Side-chain swaps in an antibody Fv against a bacterial VOC domain-containing protein

A loop proline, with an aspartate as its next-door neighbour, is the landmark of this site on a bacterial VOC domain-containing protein. The binder is an antibody Fv, and its residues are called heavy or light by chain. Numbering runs sequentially along each chain shown, rather than by an antibody scheme.

Target sequence: MHKVEHIGIAVKDLASANELFSKLLHTKPYKTETVESEAVSTSFFAVGDTKIELLEATAPDSAIAKFIEKRGEGIHHIA

Starting design: VH: QVQLQHSGGGLEQPGGSLRISCAASGFTIIDYFMSWVRQAPGKGLQWVSTIKVRSGITHYADSVRGRFTVSRDTSKNMVYLQMNSLRVEDTALYYCVKWDVGNNFWGQGTLVTVSS VL: DIQMTQSPATLSVSPGETVTLSCRASQSVDDYLAWYRHKAGQAPMILVSGASNRASGAPARFSGSGYGTEFTLTITSLQSEDFAVYYCLQSKGIPYTFGQGTKVEVK

Backbone model:
Amino acid sequence: MHKVEHIGIAVKDLASANELFSKLLHTKPYKTETVESEAVSTSFFAVGDTKIELLEATAPDSAIAKFIEKRGEGIHHIA
Amino acid sequence: QVQLQHSGGGLEQPGGSLRISCAASGFTIIDYFMSWVRQAPGKGLQWVSTIKVRSGITHYADSVRGRFTVSRDTSKNMVYLQMNSLRVEDTALYYCVKWDVGNNFWGQGTLVTVSS
Amino acid sequence: DIQMTQSPATLSVSPGETVTLSCRASQSVDDYLAWYRHKAGQAPMILVSGASNRASGAPARFSGSGYGTEFTLTITSLQSEDFAVYYCLQSKGIPYTFGQGTKVEVK
Repeated sequence: MHKVEHIGIAVKDLASANELFSKLLHTKPYKTETVESEAVSTSFFAVGDTKIELLEATAPDSAIAKFIEKRGEGIHHIA
Repeated sequence: QVQLQHSGGGLEQPGGSLRISCAASGFTIIDYFMSWVRQAPGKGLQWVSTIKVRSGITHYADSVRGRFTVSRDTSKNMVYLQMNSLRVEDTALYYCVKWDVGNNFWGQGTLVTVSS
Repeated sequence: DIQMTQSPATLSVSPGETVTLSCRASQSVDDYLAWYRHKAGQAPMILVSGASNRASGAPARFSGSGYGTEFTLTITSLQSEDFAVYYCLQSKGIPYTFGQGTKVEVK
């Protein structure tokens, strides 16, 4: 396999992370959404053929909140 | 250790306003969700509101949405509940809660009474 | 909204007995289920989170089980401080909702 198609990154604050990644990648998120059933808000960046998804927990029961509590911010999943 | 100290409770008339406060010590609130839960006399527990302190994301029960505002001051390590357009059914003991993944810690509560 | 129904409403028991309390959700809450003990004049105390994980500081006599819509709290060898009201709480979806409570009282 010569590429990573999708990287999900858990962040504490989506607004701050969007600002940081916009500067790093020289592009803005092409989509931002809130998924209430999963208690997350997400932003998506396209970097070539790769999607970078930033995920913020919006409620304490989120899998992202559990991840950050245990591991801190970081890569949550790769596909 | 962890403490949540309440203030600002009291008596108001219907239609009035009141702000209740929760001062946290033993931890820094910025890393957590903070919630308000209430218990009306003779009733069970009812979730009222939650704030993600870092980002300011808020959630409200339907019975209070549009009337109550949860907020925080991270420099003072405090959480607030601004209660407007008060109704008799808002009479309750209001708990401030450190609402963490897998655990939470409750203050002792402050009484809000709404009566004419 | 997800409704939580607790049973029994009241349980009369003696110290030292083992009891089981039930909580039923109107739709699946997976394992997003917590149990609380609420003694009169005190703040509620979390006993179990994630349906089966005993909370830090909760006595070992408390255990939870269940997944989806059916949950139980078991209290082995009841102590004097266990005569209280018990609540389950679902946190799968906002609004978060408590059951109506089970009162455990001395026989």

Nothing here is measured: the complexes are predicted, and each effect on binding is computed from the modelled interface.

At the start, heavy Phe33 and Trp99 rest against target Pro60, and light Tyr32 meets target Asp61. CDR-H2 covers target Lys12, Asp13 and Glu56 through Thr58, while heavy Val101 reaches the target helix bearing Lys66 and Glu69. Each variant is made from the working design, the best so far, and compared with it.

The first variant combines heavy Lys52Asn, heavy Arg54Lys and light Tyr96Trp, and computed binding goes down sharply. Heavy Lys52 in CDR-H2 normally forms a salt bridge with target Glu56 and hydrogen bonds to the backbone of target Lys12 and Ala57. A short, neutral asparagine probably cannot do all this. However, the variant has no reliable pose, and the other swaps may share the blame. The starting design stays.

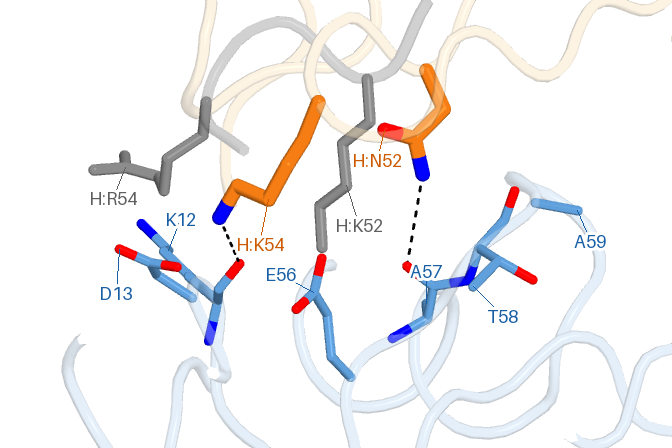
Heavy Lys52Asn and Arg54Lys near target Lys12, Asp13 and Glu56, with old side chains gray, new ones orange and target residues blue. Each close-up shows one of several predicted models, with close polar atoms joined by dashes; some don't hold up in repeat predictions, and the text doesn't count them.

Heavy Ile57Thr, heavy Val101Gln and light Ser91Arg together are expected to hurt. In CDR-H2, the smaller threonine leaves target Glu56 and only grazes Thr58, and heavy Ser55 loses its hydrogen bond to that glutamate. Heavy Gln101 gains hydrogen bonds with target Glu69 and the Pro60 backbone, but light Arg91 makes no salt bridge with nearby target Asp61. The CDR-H2 losses may outweigh the gains, and the variant is dropped.

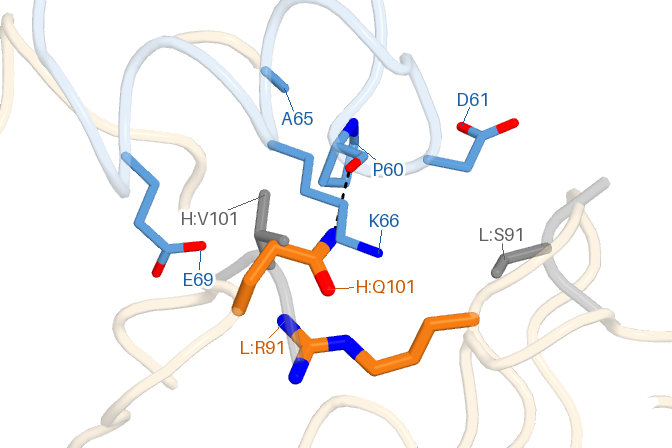
Heavy Val101Gln and light Ser91Arg with target Pro60, Asp61, Lys66 and Glu69.

With heavy Phe33Trp alone, computed binding goes up. The phenylalanine in CDR-H1 lies along target Thr58, Ala59 and Pro60, and tryptophan extends that coverage to Ala57. Heavy Thr50 also comes to rest on target Pro60. These small target side chains likely leave room for a broad, flat ring to bury more surface. The swap enters the working design.

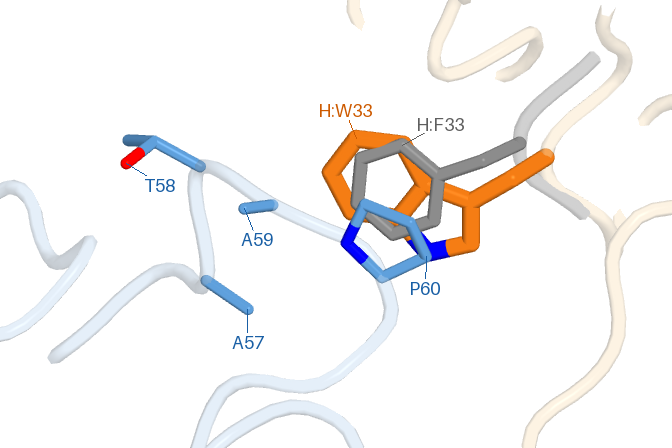
Heavy Phe33Trp beside target Ala57 through Pro60.

Light Val29Ile leaves computed binding about level. Neither side chain at this CDR-L1 position keeps a contact with the target, so the extra carbon has nothing there to act on. Heavy Thr50 slips off target Pro60 at no evident cost. The working design is unchanged.

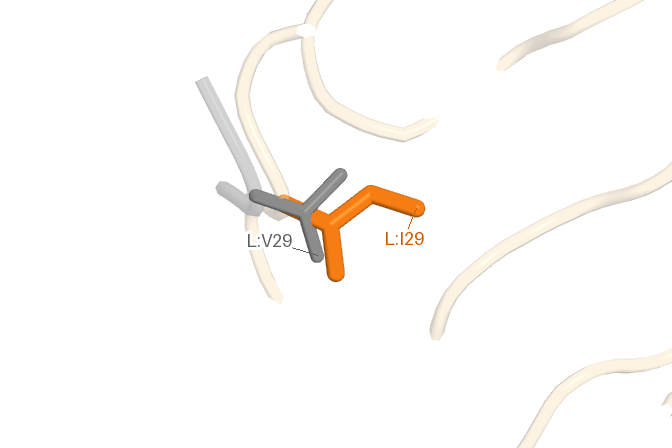
Light Val29Ile, with no target residue close enough to draw.

Next come heavy Ile57Thr, heavy Asp100Glu and light Tyr96Arg, which are expected to hurt badly. In the working design, heavy Ile57 touches target Thr58, heavy Asp100 sits near the like-charged target Glu69, and light Tyr96 leans on target Pro60. Glutamate keeps the unfavorable charge, and arginine puts a charge where a ring meets the nonpolar proline. These are only suspects, since the variant cannot be placed on the target with confidence. None of the swaps is kept.

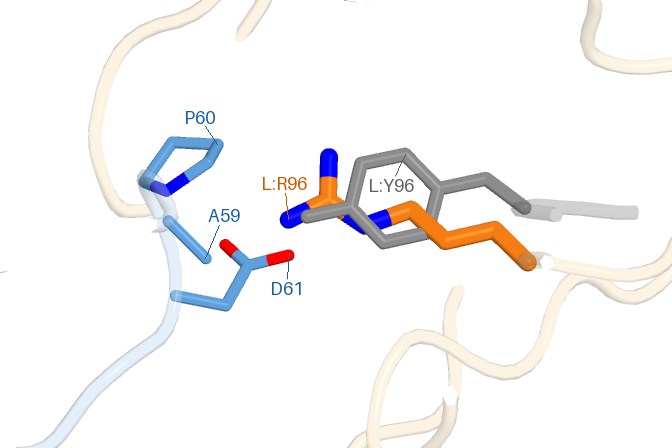
Light Tyr96Arg with target Ala59, Pro60 and Asp61.

The single swap heavy Asp100Lys is expected to help. In place of an acid facing target Glu69, CDR-H3 now offers a long, positive side chain that lies against the glutamate and forms a salt bridge. Relief of repulsion and the new pairing could both contribute, apparently outweighing the contact that heavy Val101 loses with the same residue. The lysine is carried forward alongside heavy Trp33.

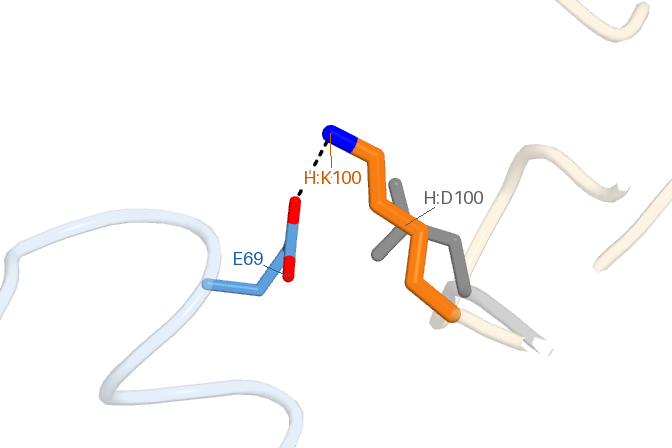
Heavy Asp100Lys next to target Glu69.

After heavy His59Phe, computed binding goes down steeply. The histidine in CDR-H2 hydrogen bonds to the backbone of target Thr58, whereas phenylalanine can only lie against that residue. Heavy Ile57 also loses its hold on the threonine, though light Tyr32 picks up target Ser62. The likely cost is a backbone polar group left without its partner. Histidine stays.

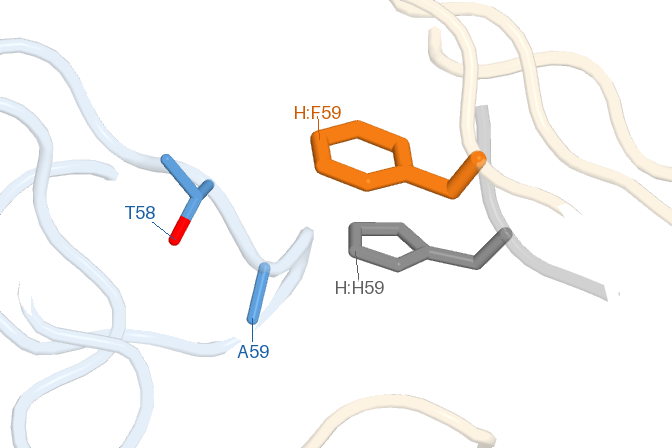
Heavy His59Phe beside target Thr58 and Ala59.

Light Lys92His, in CDR-L3, is expected to hurt. Neither residue makes a lasting contact with the target, and no change appears elsewhere, so the contacts do not explain this result. The working design keeps its lysine.

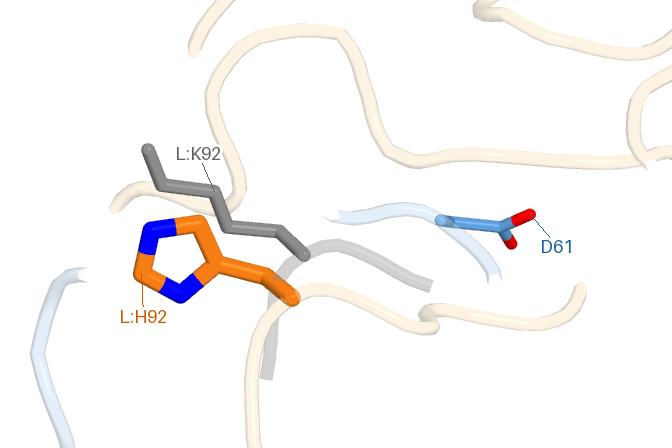
Light Lys92His with target Asp61.

For heavy Thr50Gly, light Asp31Gln and light Tyr96Leu, computed binding goes down. Heavy Thr50 and light Tyr96 both press on target Pro60, and neither replacement stays in touch with the target. Heavy Trp33 also loses target Ala57, while light position 31 only brushes target Lys66 before and after. A looser enclosure around the proline is a plausible cause, though no swap is isolated. The variant is set aside.

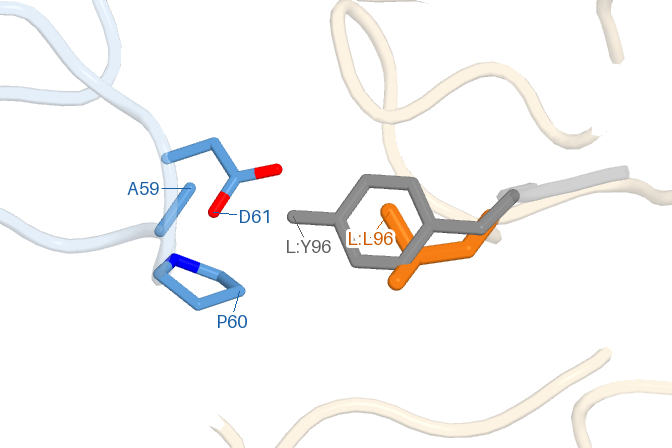
Light Tyr96Leu near target Ala59, Pro60 and Asp61.

Heavy Arg54Glu on its own sends computed binding down. The arginine in CDR-H2 sits close to the positive target Lys12, so reversing its charge looks attractive. Yet glutamate touches that lysine without forming a salt bridge and gives up the contact with target Asp13, which heavy Ser55 takes over. Beside a lysine and aspartate pair, the reversal may just trade one repulsion for another. Arginine is retained.

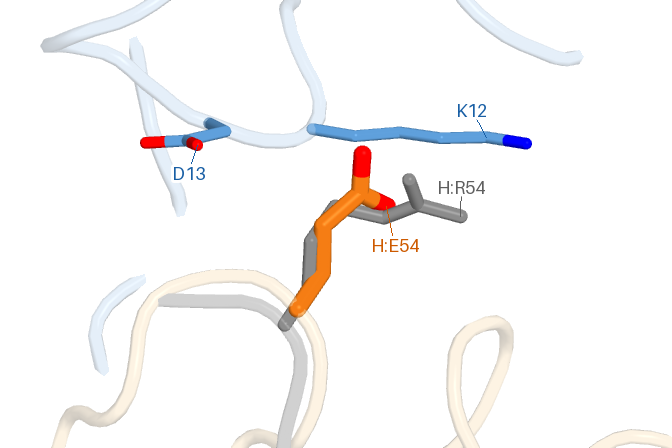
Heavy Arg54Glu beside target Lys12 and Asp13.

When heavy Arg54Glu comes with heavy Ser55Asn and heavy Lys100Arg, computed binding hardly moves. Heavy Glu54 again touches only target Lys12, but heavy Asn55 hydrogen bonds to both target Asp13 and Glu56, where serine bonds only to the latter. Heavy Arg100 preserves the salt bridge to target Glu69, and the backbone of heavy Val101 adds a hydrogen bond there. The two companion swaps seem to offset the glutamate, in unknown shares. The working design stands.

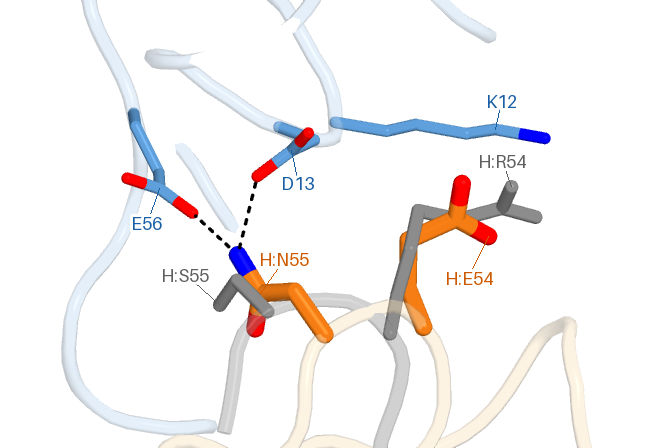
Heavy Ser55Asn and Arg54Glu with target Lys12, Asp13 and Glu56.

A variant carrying heavy Lys100Ile, light Tyr32Phe and light Ser91Ala is expected to hurt. Isoleucine loses the salt bridge and scarcely reaches target Glu69. Each light swap removes a hydroxyl: Phe32 keeps target Lys66 but lets go of target Asp61, and light Ala91 lacks the serine's hydrogen bond to that aspartate. Two target acids thus lose partners at once, which probably accounts for the drop. The variant is discarded.

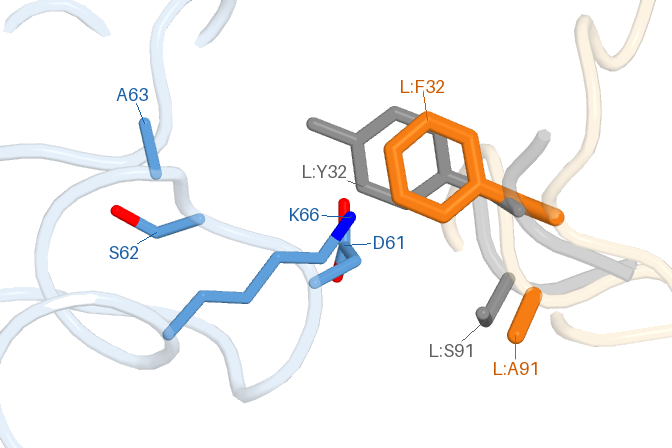
Light Tyr32Phe and Ser91Ala near target Asp61, Ser62, Ala63 and Lys66.

Heavy Trp33Gly takes computed binding far down. Glycine removes the entire ring system that covers target Ala57 through Pro60, and the prediction no longer settles on a pose. Added flexibility in CDR-H1 may play a part, but the order of tryptophan, then phenylalanine, then glycine suggests that covered surface matters here. Tryptophan remains.

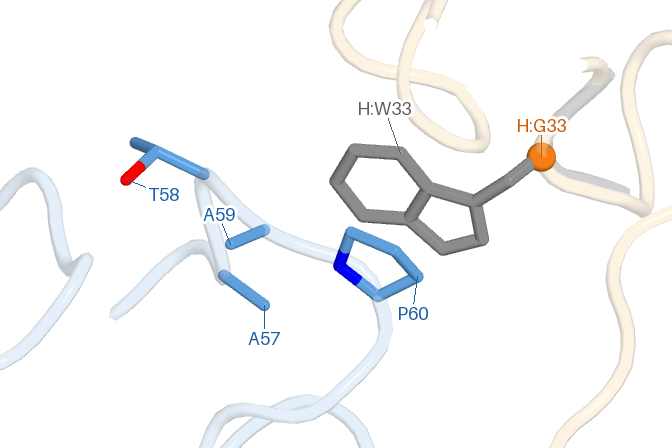
Heavy Trp33Gly, with the variant laid onto the earlier design's pose, beside target Ala57 through Pro60.

Light Tyr32Gln is expected to make little difference. Tyrosine in CDR-L1 lies against target Asp61 and Lys66, and glutamine exchanges those contacts for a hydrogen bond to the aspartate's backbone. The trade appears about even, so a ring does not seem essential at this position. The swap is not adopted.

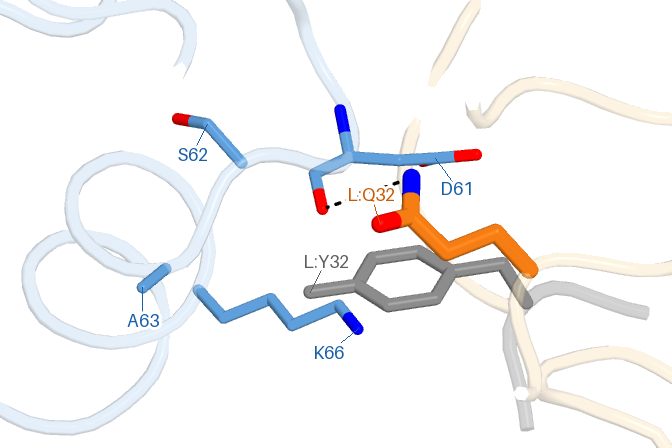
Light Tyr32Gln with target Asp61, Ser62, Ala63 and Lys66.

With the light swaps Tyr32Phe, Lys92Tyr and Tyr96Phe, computed binding goes down. Light Phe32 leaves target Asp61 and touches Lys66 and Lys70, the backbone of light Tyr92 bonds to target Lys66, and light Phe96 meets target Pro60 and Asp61. The heavy contacts shift too: His59 and Val101 gain some, but Trp33 loses target Ala57 and Thr58. The new contacts may not repay this weaker seating of the tryptophan. Nothing is carried forward.

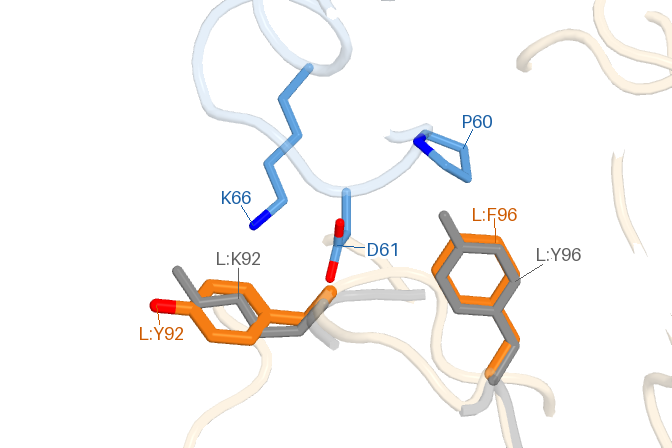
Light Tyr96Phe and Lys92Tyr, with the old binder laid onto the new pose, near target Pro60, Asp61 and Lys66.

Heavy Met34Phe, light Val29Ile and light Tyr96Phe are together expected to help. Light Phe96 rests on target Pro60 as tyrosine does, and the other two positions have no stable target contact before or after. Elsewhere, heavy Asp31 gains a salt bridge with target Lys12 and heavy Val101 regains target Glu69, while heavy Lys100 still touches that glutamate but loses its salt bridge. The swaps may act by adjusting how the loops sit, and none can take sole credit. All three join the working design.

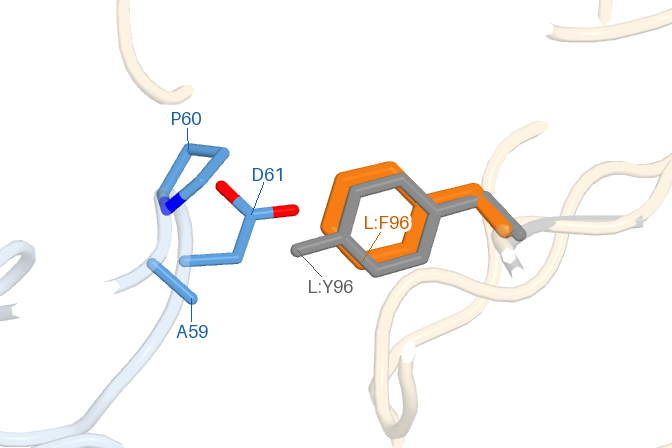
Light Tyr96Phe beside target Ala59, Pro60 and Asp61.

Combining heavy Asp31Tyr, Ile57Leu and Lys100Asn drives computed binding down by a wide margin. Tyrosine forfeits the salt bridge to target Lys12, leucine keeps target Thr58 but loses Glu56, and asparagine only skims target Asp61 and Glu69. Heavy Val101 gains target Ala65 and light Asp31 pairs with target Lys66, but these apparently cannot make up for losses at three separate points. The variant is rejected.

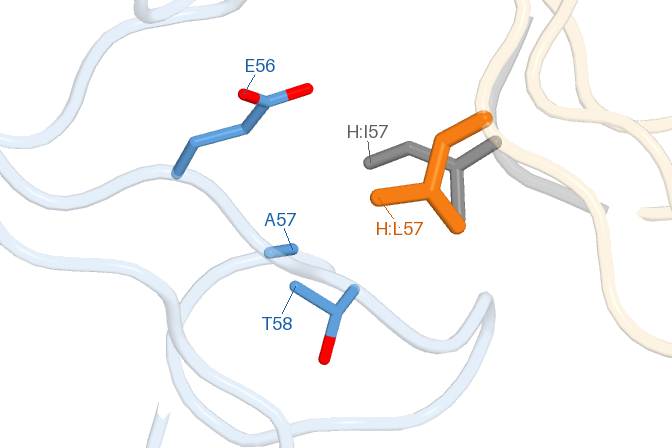
Heavy Ile57Leu with target Glu56, Ala57 and Thr58.

The best design overall carries heavy Phe33Trp, Met34Phe and Asp100Lys with light Val29Ile and Tyr96Phe. Its computed binding is far above that of the start, and its interface is predicted with confidence.

Final design: VH: QVQLQHSGGGLEQPGGSLRISCAASGFTIIDYWFSWVRQAPGKGLQWVSTIKVRSGITHYADSVRGRFTVSRDTSKNMVYLQMNSLRVEDTALYYCVKWKVGNNFWGQGTLVTVSS VL: DIQMTQSPATLSVSPGETVTLSCRASQSIDDYLAWYRHKAGQAPMILVSGASNRASGAPARFSGSGYGTEFTLTITSLQSEDFAVYYCLQSKGIPFTFGQGTKVEVK

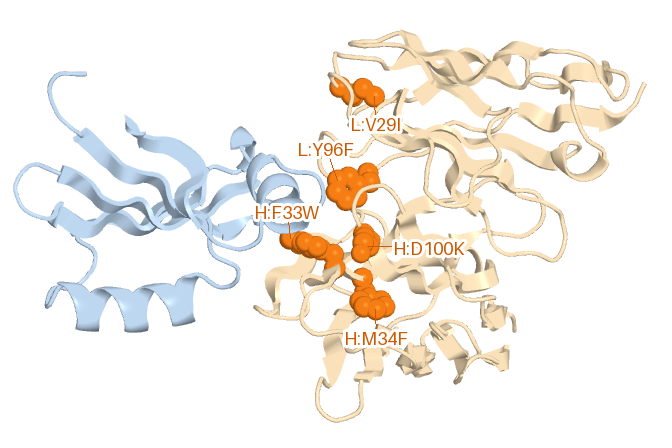
The whole final complex, with the target pale blue, the binder pale orange and side chains that differ from the start as orange spheres.

The predictions favor an aromatic enclosure around target Pro60: tryptophan at heavy 33 spanning back to target Ala57, joined by heavy Trp99, heavy Thr50 and a six-membered ring at light 96. The best combination has phenylalanine there, with heavy Phe34 and light Ile29 away from the contact surface.

Around this core they favor polar partners. Heavy His59 bonds to the backbone of target Thr58, while heavy Lys52 and Ser55 engage target Glu56, with heavy Ile57 packed alongside. Light Ser91 and heavy Trp99 bond to target Asp61, which either tyrosine or glutamine at light 32 can also meet. Heavy Asp31 pairs with target Lys12, and a long, positive side chain at heavy 100 suits target Glu69.

The clearest things to avoid are stripping the ring from heavy 33, replacing heavy His59 with a nonpolar ring, placing an acid at heavy 100, and making heavy Arg54Glu or light Lys92His alone. Shortening heavy Lys52, changing heavy Ile57, and putting tryptophan, arginine or leucine at light 96 also accompany lower computed binding, though only ever in company with other swaps.